Q: An exposed isoleucine sits on a helix in the middle of this site, between an aspartate and a glutamine. What protein is it part of?

A: The target, a DUF1844 domain-containing protein from Verrucomicrobiaceae. The binder is a nanobody, numbered sequentially rather than by an antibody scheme. Every structure here, and every verdict on binding, is computed rather than measured.

Q: The target sequence is: MMDNDPRFADFVILQAQNAGMFLGQVPNPVSGQPEIRIEAARSVLDSLEMLENKTTGNRTPEEDKLLQTALLNLRSLYSEVEARKPPGES

The starting nanobody, our first working design, is: EVQLQASGGGFVQPGGSLRLSCAASGSLSGVLFIGWFRQAPGKEREFVSAIPNSDSSLSYYADSVKGRFTISRDNSKNTVYLQMNSLRAEDTATYYCAPGDFPGSADSVKYWGQGTQVTVSS

Backbone model:
């Protein structure tokens, strides 16, 4: 029976934190303002997708639920941010 | 939709302690973080602390509360606590708990439940 690895959970949670910063969900700690960095957010999403692929068959149910929840939330937010229309077009 | 209800506020002298509770009235499935926020009169709501809805060893704190506040969860995973020690006058606020997709984020919250008042005064 597989045991949870808290380091797996820690990594996923840290990536969610980074994605929140890059997608403007938390203020930049230096400027106090949100800054969107869409390419950095893409990189976080790519890393979590790589982790998903490389750990197939090697996650506990709780680890899988955490990873899948993070991917779902990040994909949804990324799509919303990417889809925003620039001002001045109709 | 999950509702989170904060309780446990009160009056306390500077240097005192309080423990707040956040109880869920529904499933926390699909919630990555449970966060504490506070709002003083005439100020914007600000982040206080967050804990992952998982086995993660991580917890998150605003700089202003680090070392004084501790966030934790009940083993049943239905209740989150905020232990507030060494309280100061600037901690006076209404405290709210809410689900979030990211630490410090409240953007996905559609409903802020009733908060609990914490008043730190001589």
């Amino acid at each position: 029976m597989m045991d949870n690895d808290p380091r797996f959970a820690d990594f996923v949670i840290l990536q969610a934190q980074n994605a929140g910063m890059f997608l403007g969900q938390v203020p930049n700690p230096v400027s106090g303002q949100p800054e969107i960095r869409i390419e950095a957010a893409r990189s976080v999403l790519d890393s979590l997708e790589m982790l998903e692929n490389k750990t197939t068959g090697n996650r506990t149910p709780e680890e899988d639920k955490l990873l899948q929840t993070a991917l779902l939330n990040l994909r949804s937010l990324y799509s919303e941010v990417e889809a925003r229309k620039p001002p001045g077009e109709s | 939709e999950v509702q989170l209800q904060a309780s446990g506020g009160g009056f306390v002298q500077p240097g005192g302690s309080l423990r707040l509770s956040c109880a869920a009235s529904g499933s926390l499935s699909g919630v990555l973080f449970i966060g504490w926020f506070r709002q003083a009169p005439g100020k914007e709501r600000e982040f206080v602390s967050a804990i992952p809805n998982s086995d993660s060893s991580l917890s998150y704190y605003a700089d202003s509360v680090k070392g004084r506040f501790t966030i934790s969860r009940d083993n049943s995973k239905n209740t989150v606590y905020l232990q507030m020690n060494s309280l100061r006058a600037e901690d006076t606020a209404t405290y709210y708990c809410a689900p979030g997709d990211f630490p410090g984020s409240a953007d996905s919250v559609k409903y802020w439940g009733q908060g609990t008042q914490v008043t730190v005064s001589s």

How does a mutant with p.Leu32Tyr and p.Asp101Tyr bind by comparison?

A: More weakly, by prediction. Leu32 in CDR1 rests on the target's Thr69 and Ala70, while Asp101 in CDR3 hydrogen-bonds to the target's Asn73. The mutant has no reliable pose; two bulky rings may crowd this helix.

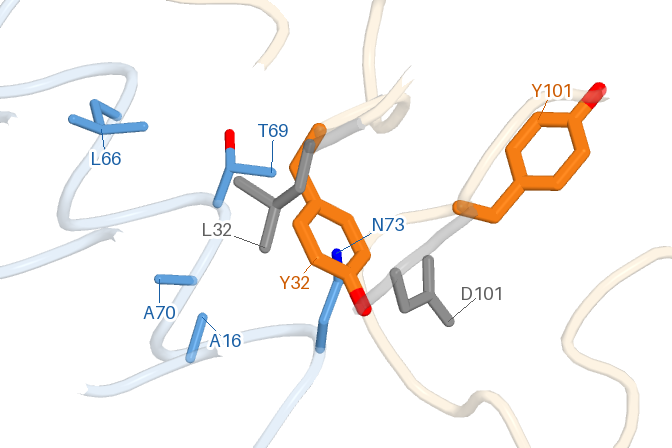
Mutations p.Leu32Tyr and p.Asp101Tyr are overlaid on the earlier pose near target Thr69, Ala70 and Asn73, with old side chains gray, new ones orange and target residues blue. Only one of the repeated predictions is pictured each time, with dashes for its possible hydrogen bonds; the text goes by what most predictions agree on, which may be fewer bonds.

Q: If the working design acquires p.Leu58Phe and p.Phe102Pro, which way does binding move?

A: Downward, the prediction says. Leu58 in CDR2 covers target Asp10, Ile13 and Leu14; Phe102 in CDR3 spans target Ala16, Gly20, Gln25 and Leu77. One nonpolar contact grows and the other loses its ring. With the pose uncertain, either could be responsible.

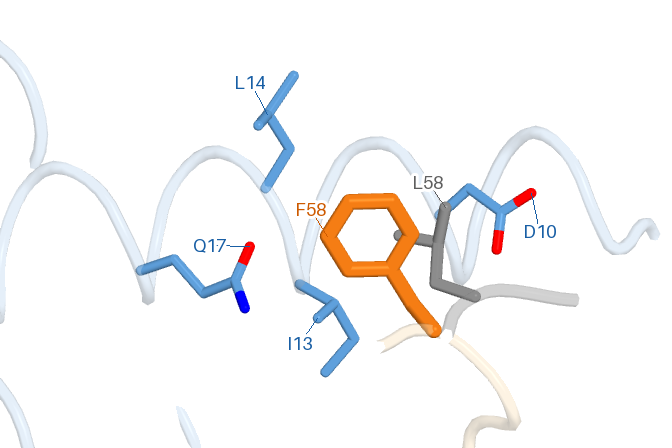
Mutation p.Leu58Phe is shown with target Asp10, Ile13, Leu14 and Gln17.

Q: Is the p.Gly30His, p.Pro52Val mutant a stronger binder or a weaker one?

A: A weaker one, as modelled. Gly30 in CDR1 grazes target Thr69 and Asn73, and Pro52 in CDR2 lies against target Ile13. No convincing pose emerges. Replacing glycine and proline may disturb the loops' shapes.

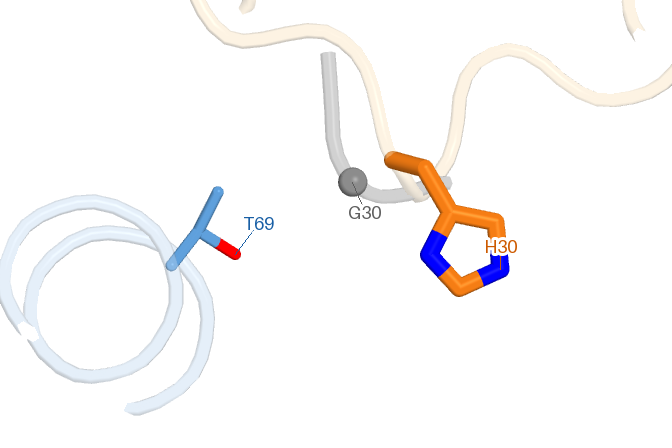
Mutation p.Gly30His is overlaid on the earlier pose beside target Thr69.

Q: Do p.Ser29Asp and p.Ser105Asn leave the target bound more firmly?

A: Yes, far more firmly in the prediction, and both enter the working design. The serines hardly reach the target. Now Asp29 in CDR1 forms a salt bridge with target Lys65, and Asn105 in CDR3 hydrogen-bonds to the side chain and backbone of target Gln25. The binder's Phe102 also gains contact with target Val26. Extra reach and complementary chemistry plausibly help at both sites.

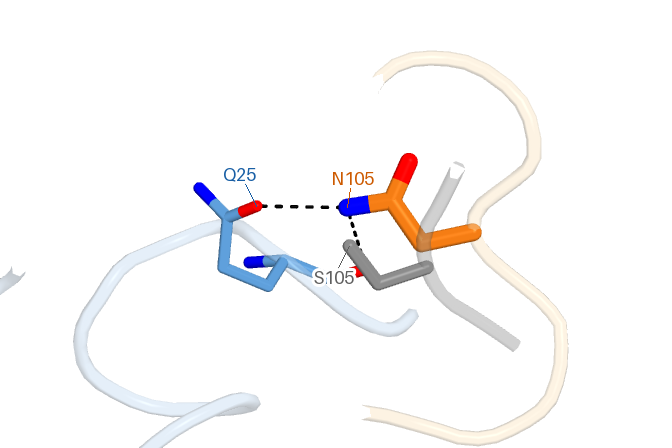
Mutation p.Ser105Asn is shown with target Gln25.

Q: Does the p.Leu32Met, p.Ser54Leu mutant hold on more tightly?

A: Seemingly not; its predicted grip loosens sharply. Met32 adds target Leu66 to leucine's contacts. In CDR2, Ser54 touches that same Leu66, and Leu54 extends to target Ala9 and Glu62 too. The added contacts don't explain the loss, though crowding around Leu66 is possible.

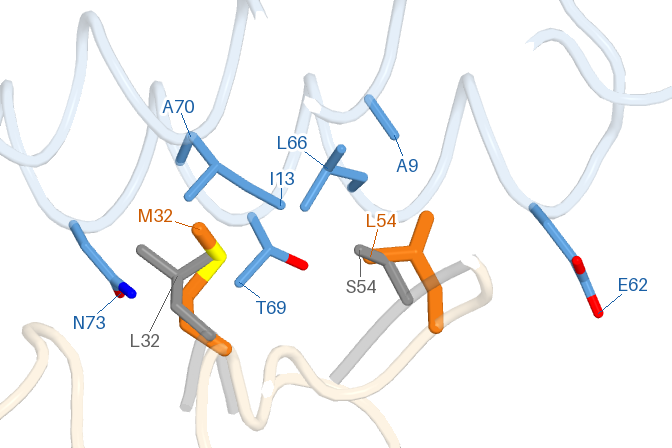
Mutations p.Leu32Met and p.Ser54Leu are shown with target Ala9, Glu62, Leu66, Thr69 and Ala70.

Q: What is the expected outcome of p.Ser56Asp?

A: Binding is likely much impaired. Ser56 in CDR2 hydrogen-bonds to target Asp10, and the mutant has no dependable pose. Swapping a hydroxyl donor for a carboxylate presumably removes that bond and sets two negative charges together.

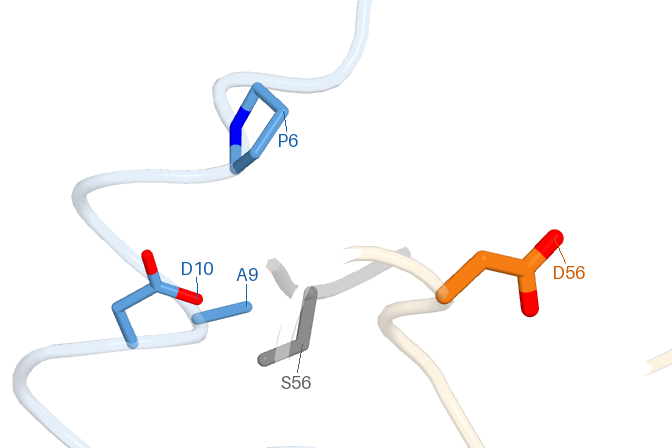
Mutation p.Ser56Asp is overlaid on the earlier pose near target Pro6, Ala9 and Asp10.

Q: How does the mutant with p.Asp55Glu and p.Asn105Gln compare?

A: It is predicted to bind more weakly. Glu55 in CDR2 keeps aspartate's hydrogen bond to target Asn4, touches target Pro6 and no longer sits near the like-charged target Glu62. Gln105 still bonds to target Gln25 but loses the backbone bond, perhaps because it is too long. That may outweigh any gain.

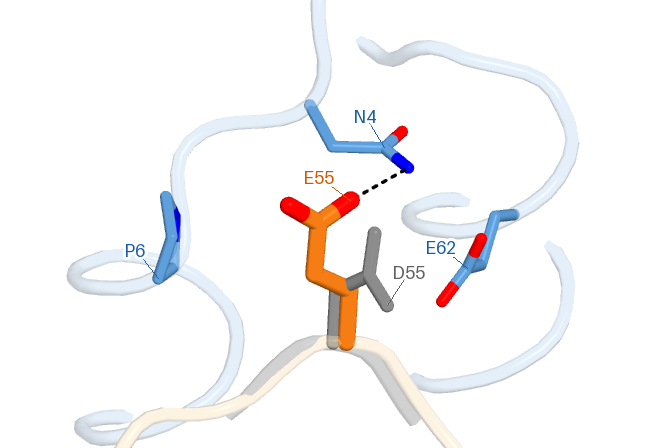
Mutation p.Asp55Glu is shown with target Asn4, Pro6 and Glu62.

Q: Suppose the working design takes p.Ser54Ala and p.Ser57Thr. Where does binding go?

A: Up, by prediction, and both are kept. Ala54 retains the contact with target Leu66, a suitable partner for a methyl group. Thr57 in CDR2 preserves serine's backbone and side-chain hydrogen bonds to target Asp10 while also pressing against it. Either mutation could supply the gain.

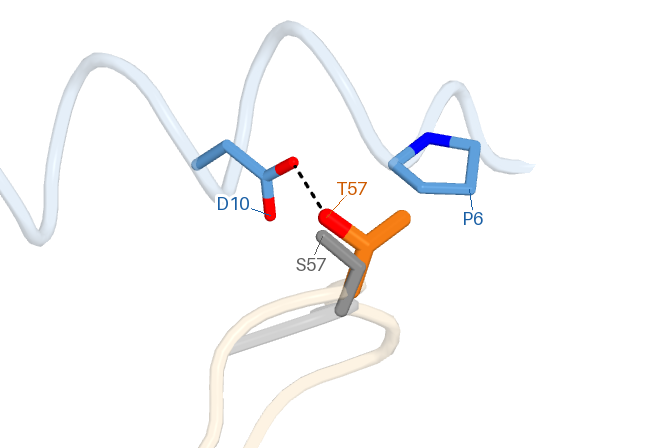
Mutation p.Ser57Thr is shown with target Pro6 and Asp10.

Q: Stronger or weaker with p.Ser56Val and p.Phe102Gln?

A: Much weaker, as computed, with no trustworthy pose. Valine cannot replace serine's bond to target Asp10. Glutamine seems a poor substitute for a ring lying across target Gly20, Gln25, Val26, Leu74 and Leu77, a largely nonpolar patch.

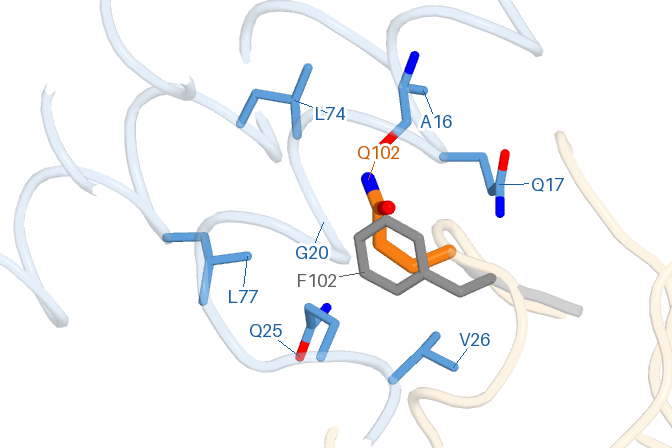
Mutation p.Phe102Gln is shown with target Gly20, Gln25, Val26, Leu74 and Leu77.

Q: Is the target held more firmly after p.Gly30Gln and p.Leu32Phe?

A: No, less firmly in the model. Gln30 only skims target Thr69. Phe32 leaves that threonine, keeps target Ala70 and reaches target Ile13, Ala16 and Leu66, while the binder's Phe102 loses target Leu74. The new ring may shift the fit, though losing glycine could also matter.

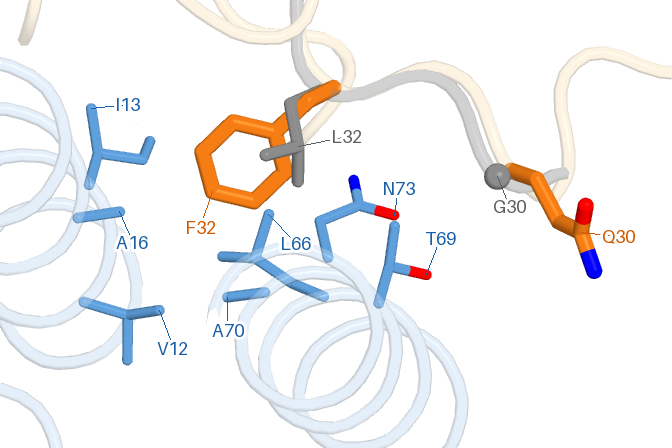
Mutations p.Leu32Phe and p.Gly30Gln are shown with target Ile13, Ala16, Leu66, Thr69 and Ala70.

Q: Does the grip tighten with p.Thr57Ser and p.Phe102Asp?

A: Apparently not; it is predicted to slacken greatly, and the pose is unresolved. Ser57 bonds well to target Asp10 in earlier designs, so suspicion falls mainly on Asp102, which would put a charge where phenylalanine covers the target's leucines.

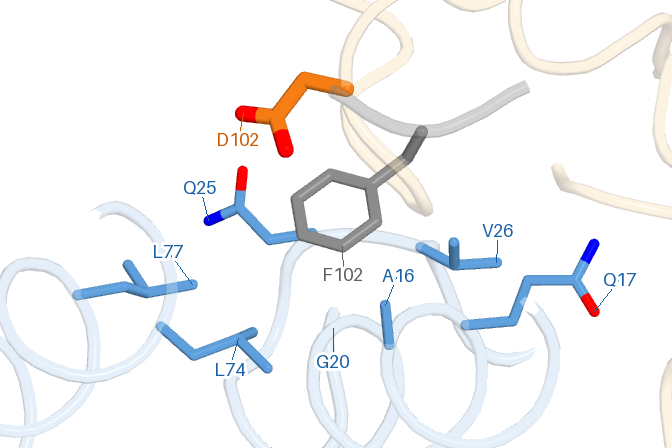
Mutation p.Phe102Asp is shown with target Gly20, Gln25, Val26, Leu74 and Leu77.

Q: What should we expect from p.Pro103Ala?

A: Improved binding is predicted, and Ala103 joins the working design. Pro103 in CDR3 leans on target Gln17, whereas alanine makes a backbone hydrogen bond to it. Proline has no backbone NH, so freeing that donor may explain the gain, even though the binder's framework Tyr60 loses its own bond to Gln17.

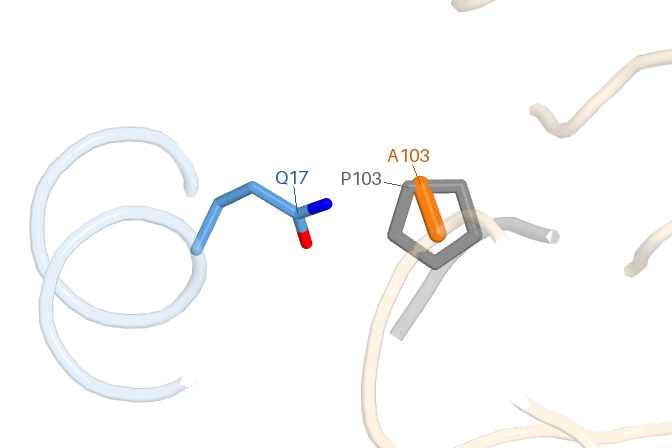
Mutation p.Pro103Ala is shown with target Gln17.

Q: How does the p.Phe33Val, p.Ser56Ile mutant bind?

A: Far more weakly, by prediction, and without a settled pose. Valine offers less surface than Phe33 in CDR1, which covers target Ile13. Isoleucine, like aspartate and valine at position 56, lacks the hydroxyl that bonds to target Asp10.

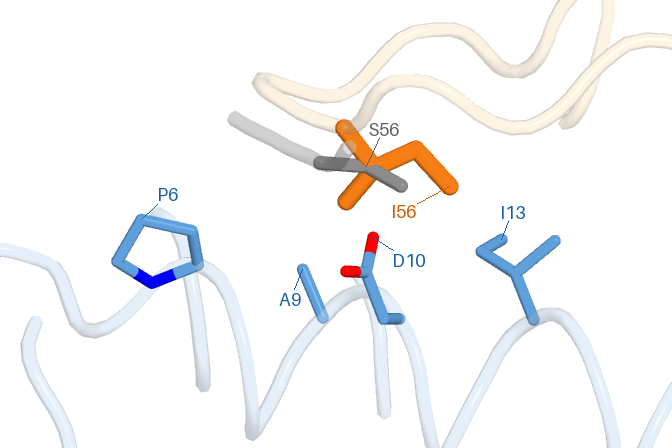
Mutation p.Ser56Ile is shown with target Pro6, Ala9, Asp10 and Ile13.

Q: Which way would p.Asp29Glu move binding?

A: Probably nowhere; the prediction is about flat, and Asp29 stays. Glutamate loses the salt bridge and merely brushes target Lys65. The bridge may therefore contribute little, or a nearby negative charge may suffice.

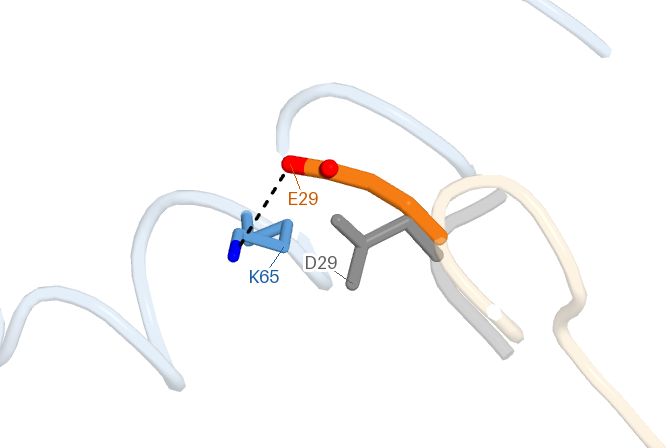
Mutation p.Asp29Glu is shown with target Lys65.

Q: Do p.Thr57Lys and p.Phe102Thr make a stronger or a weaker binder?

A: A weaker one, as modelled. Despite its opposite charge, Lys57 keeps only the backbone bond to target Asp10. Thr102 touches just target Gly20 and Gln25, giving up Ala16, Gln17, Val26, Leu74 and Leu77, probably for lack of size. The binder's Asp55 also stops resting on target Asn4.

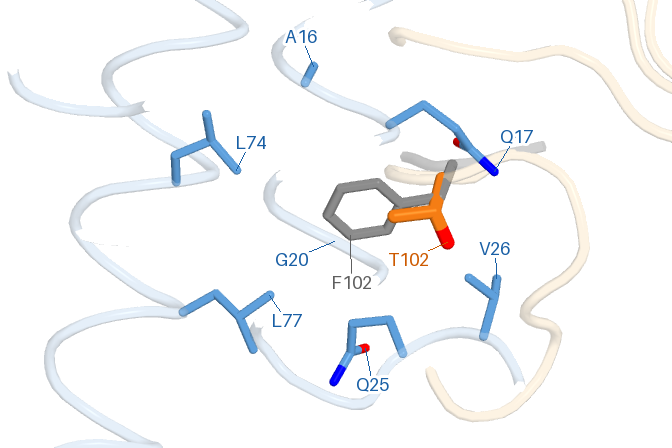
Mutation p.Phe102Thr is shown with target Ala16, Gln17, Gly20, Gln25, Val26, Leu74 and Leu77.

Q: Does p.Asp101Gln secure the target more firmly?

A: No, about as firmly in the prediction, so Asp101 remains. Glutamine trades the hydrogen bond to target Asn73 for simple contact, suggesting that neither the bond nor the charge is essential.

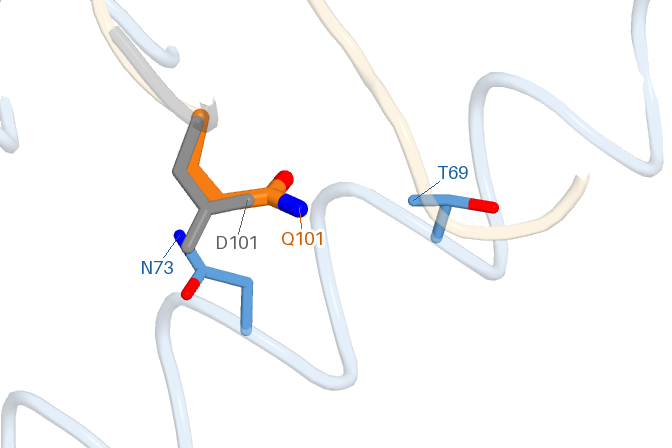
Mutation p.Asp101Gln is shown with target Thr69 and Asn73.

Q: Does the p.Ile34Val mutant hold on more tightly?

A: Seemingly not; its computed grip is similar, and Ile34 is retained. Neither side chain at this CDR1 position makes steady contact with the target.

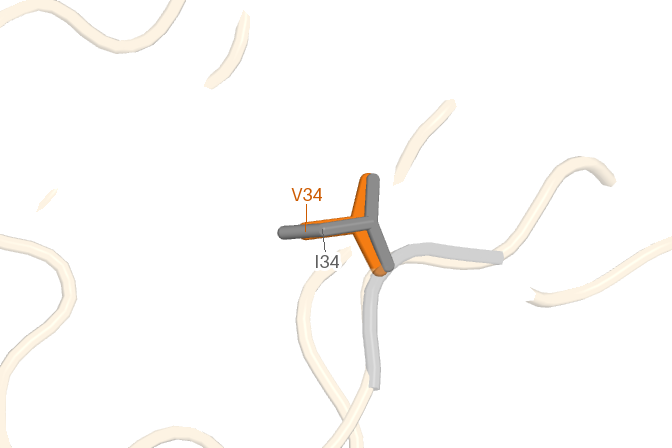
Mutation p.Ile34Val is shown with no target residue close enough to draw.

Q: Which design comes out best overall?

A: The one carrying p.Ser29Asp, p.Ser54Ala, p.Ser57Thr, p.Pro103Ala and p.Ser105Asn, predicted to bind far better than the start, with a confidently modelled interface.

Its sequence is: EVQLQASGGGFVQPGGSLRLSCAASGSLDGVLFIGWFRQAPGKEREFVSAIPNADSTLSYYADSVKGRFTISRDNSKNTVYLQMNSLRAEDTATYYCAPGDFAGNADSVKYWGQGTQVTVSS

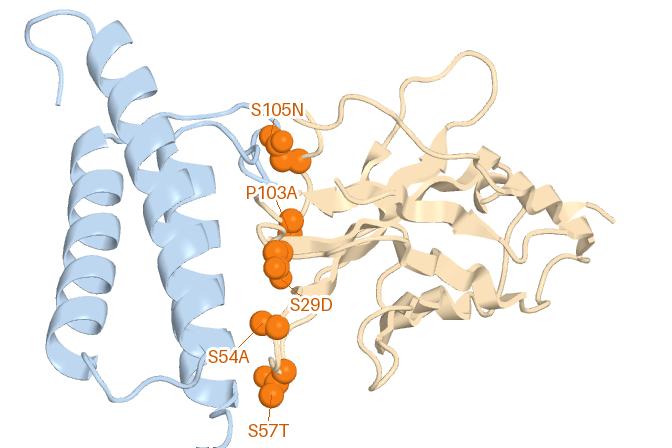
The whole final complex shows the target in pale blue and the binder in pale orange, with side chains that differ from the start as orange spheres.

Q: What does this target want from a binder?

A: The predictions favor hydroxyls facing its Asp10, from binder Ser56 and Thr57, and nonpolar cover for its Ile13, from binder Phe33, Pro52 and Leu58. They favor a large hydrophobic ring at binder position 102, reaching target Val26, Leu74 and Leu77. Beside it, they favor a free backbone NH at 103 for target Gln17 and asparagine at 105 for target Gln25. An acid at 29 suits target Lys65, while 34 and 101 tolerate the modest changes tried.

They disfavor acidic or branched nonpolar residues at binder position 56, losing the ring at 102, and added bulk at 30, 32 or 54, where glycine, leucine and alanine serve. Apart from p.Ser56Asp, those warnings rest on paired mutations, so each position's share is uncertain.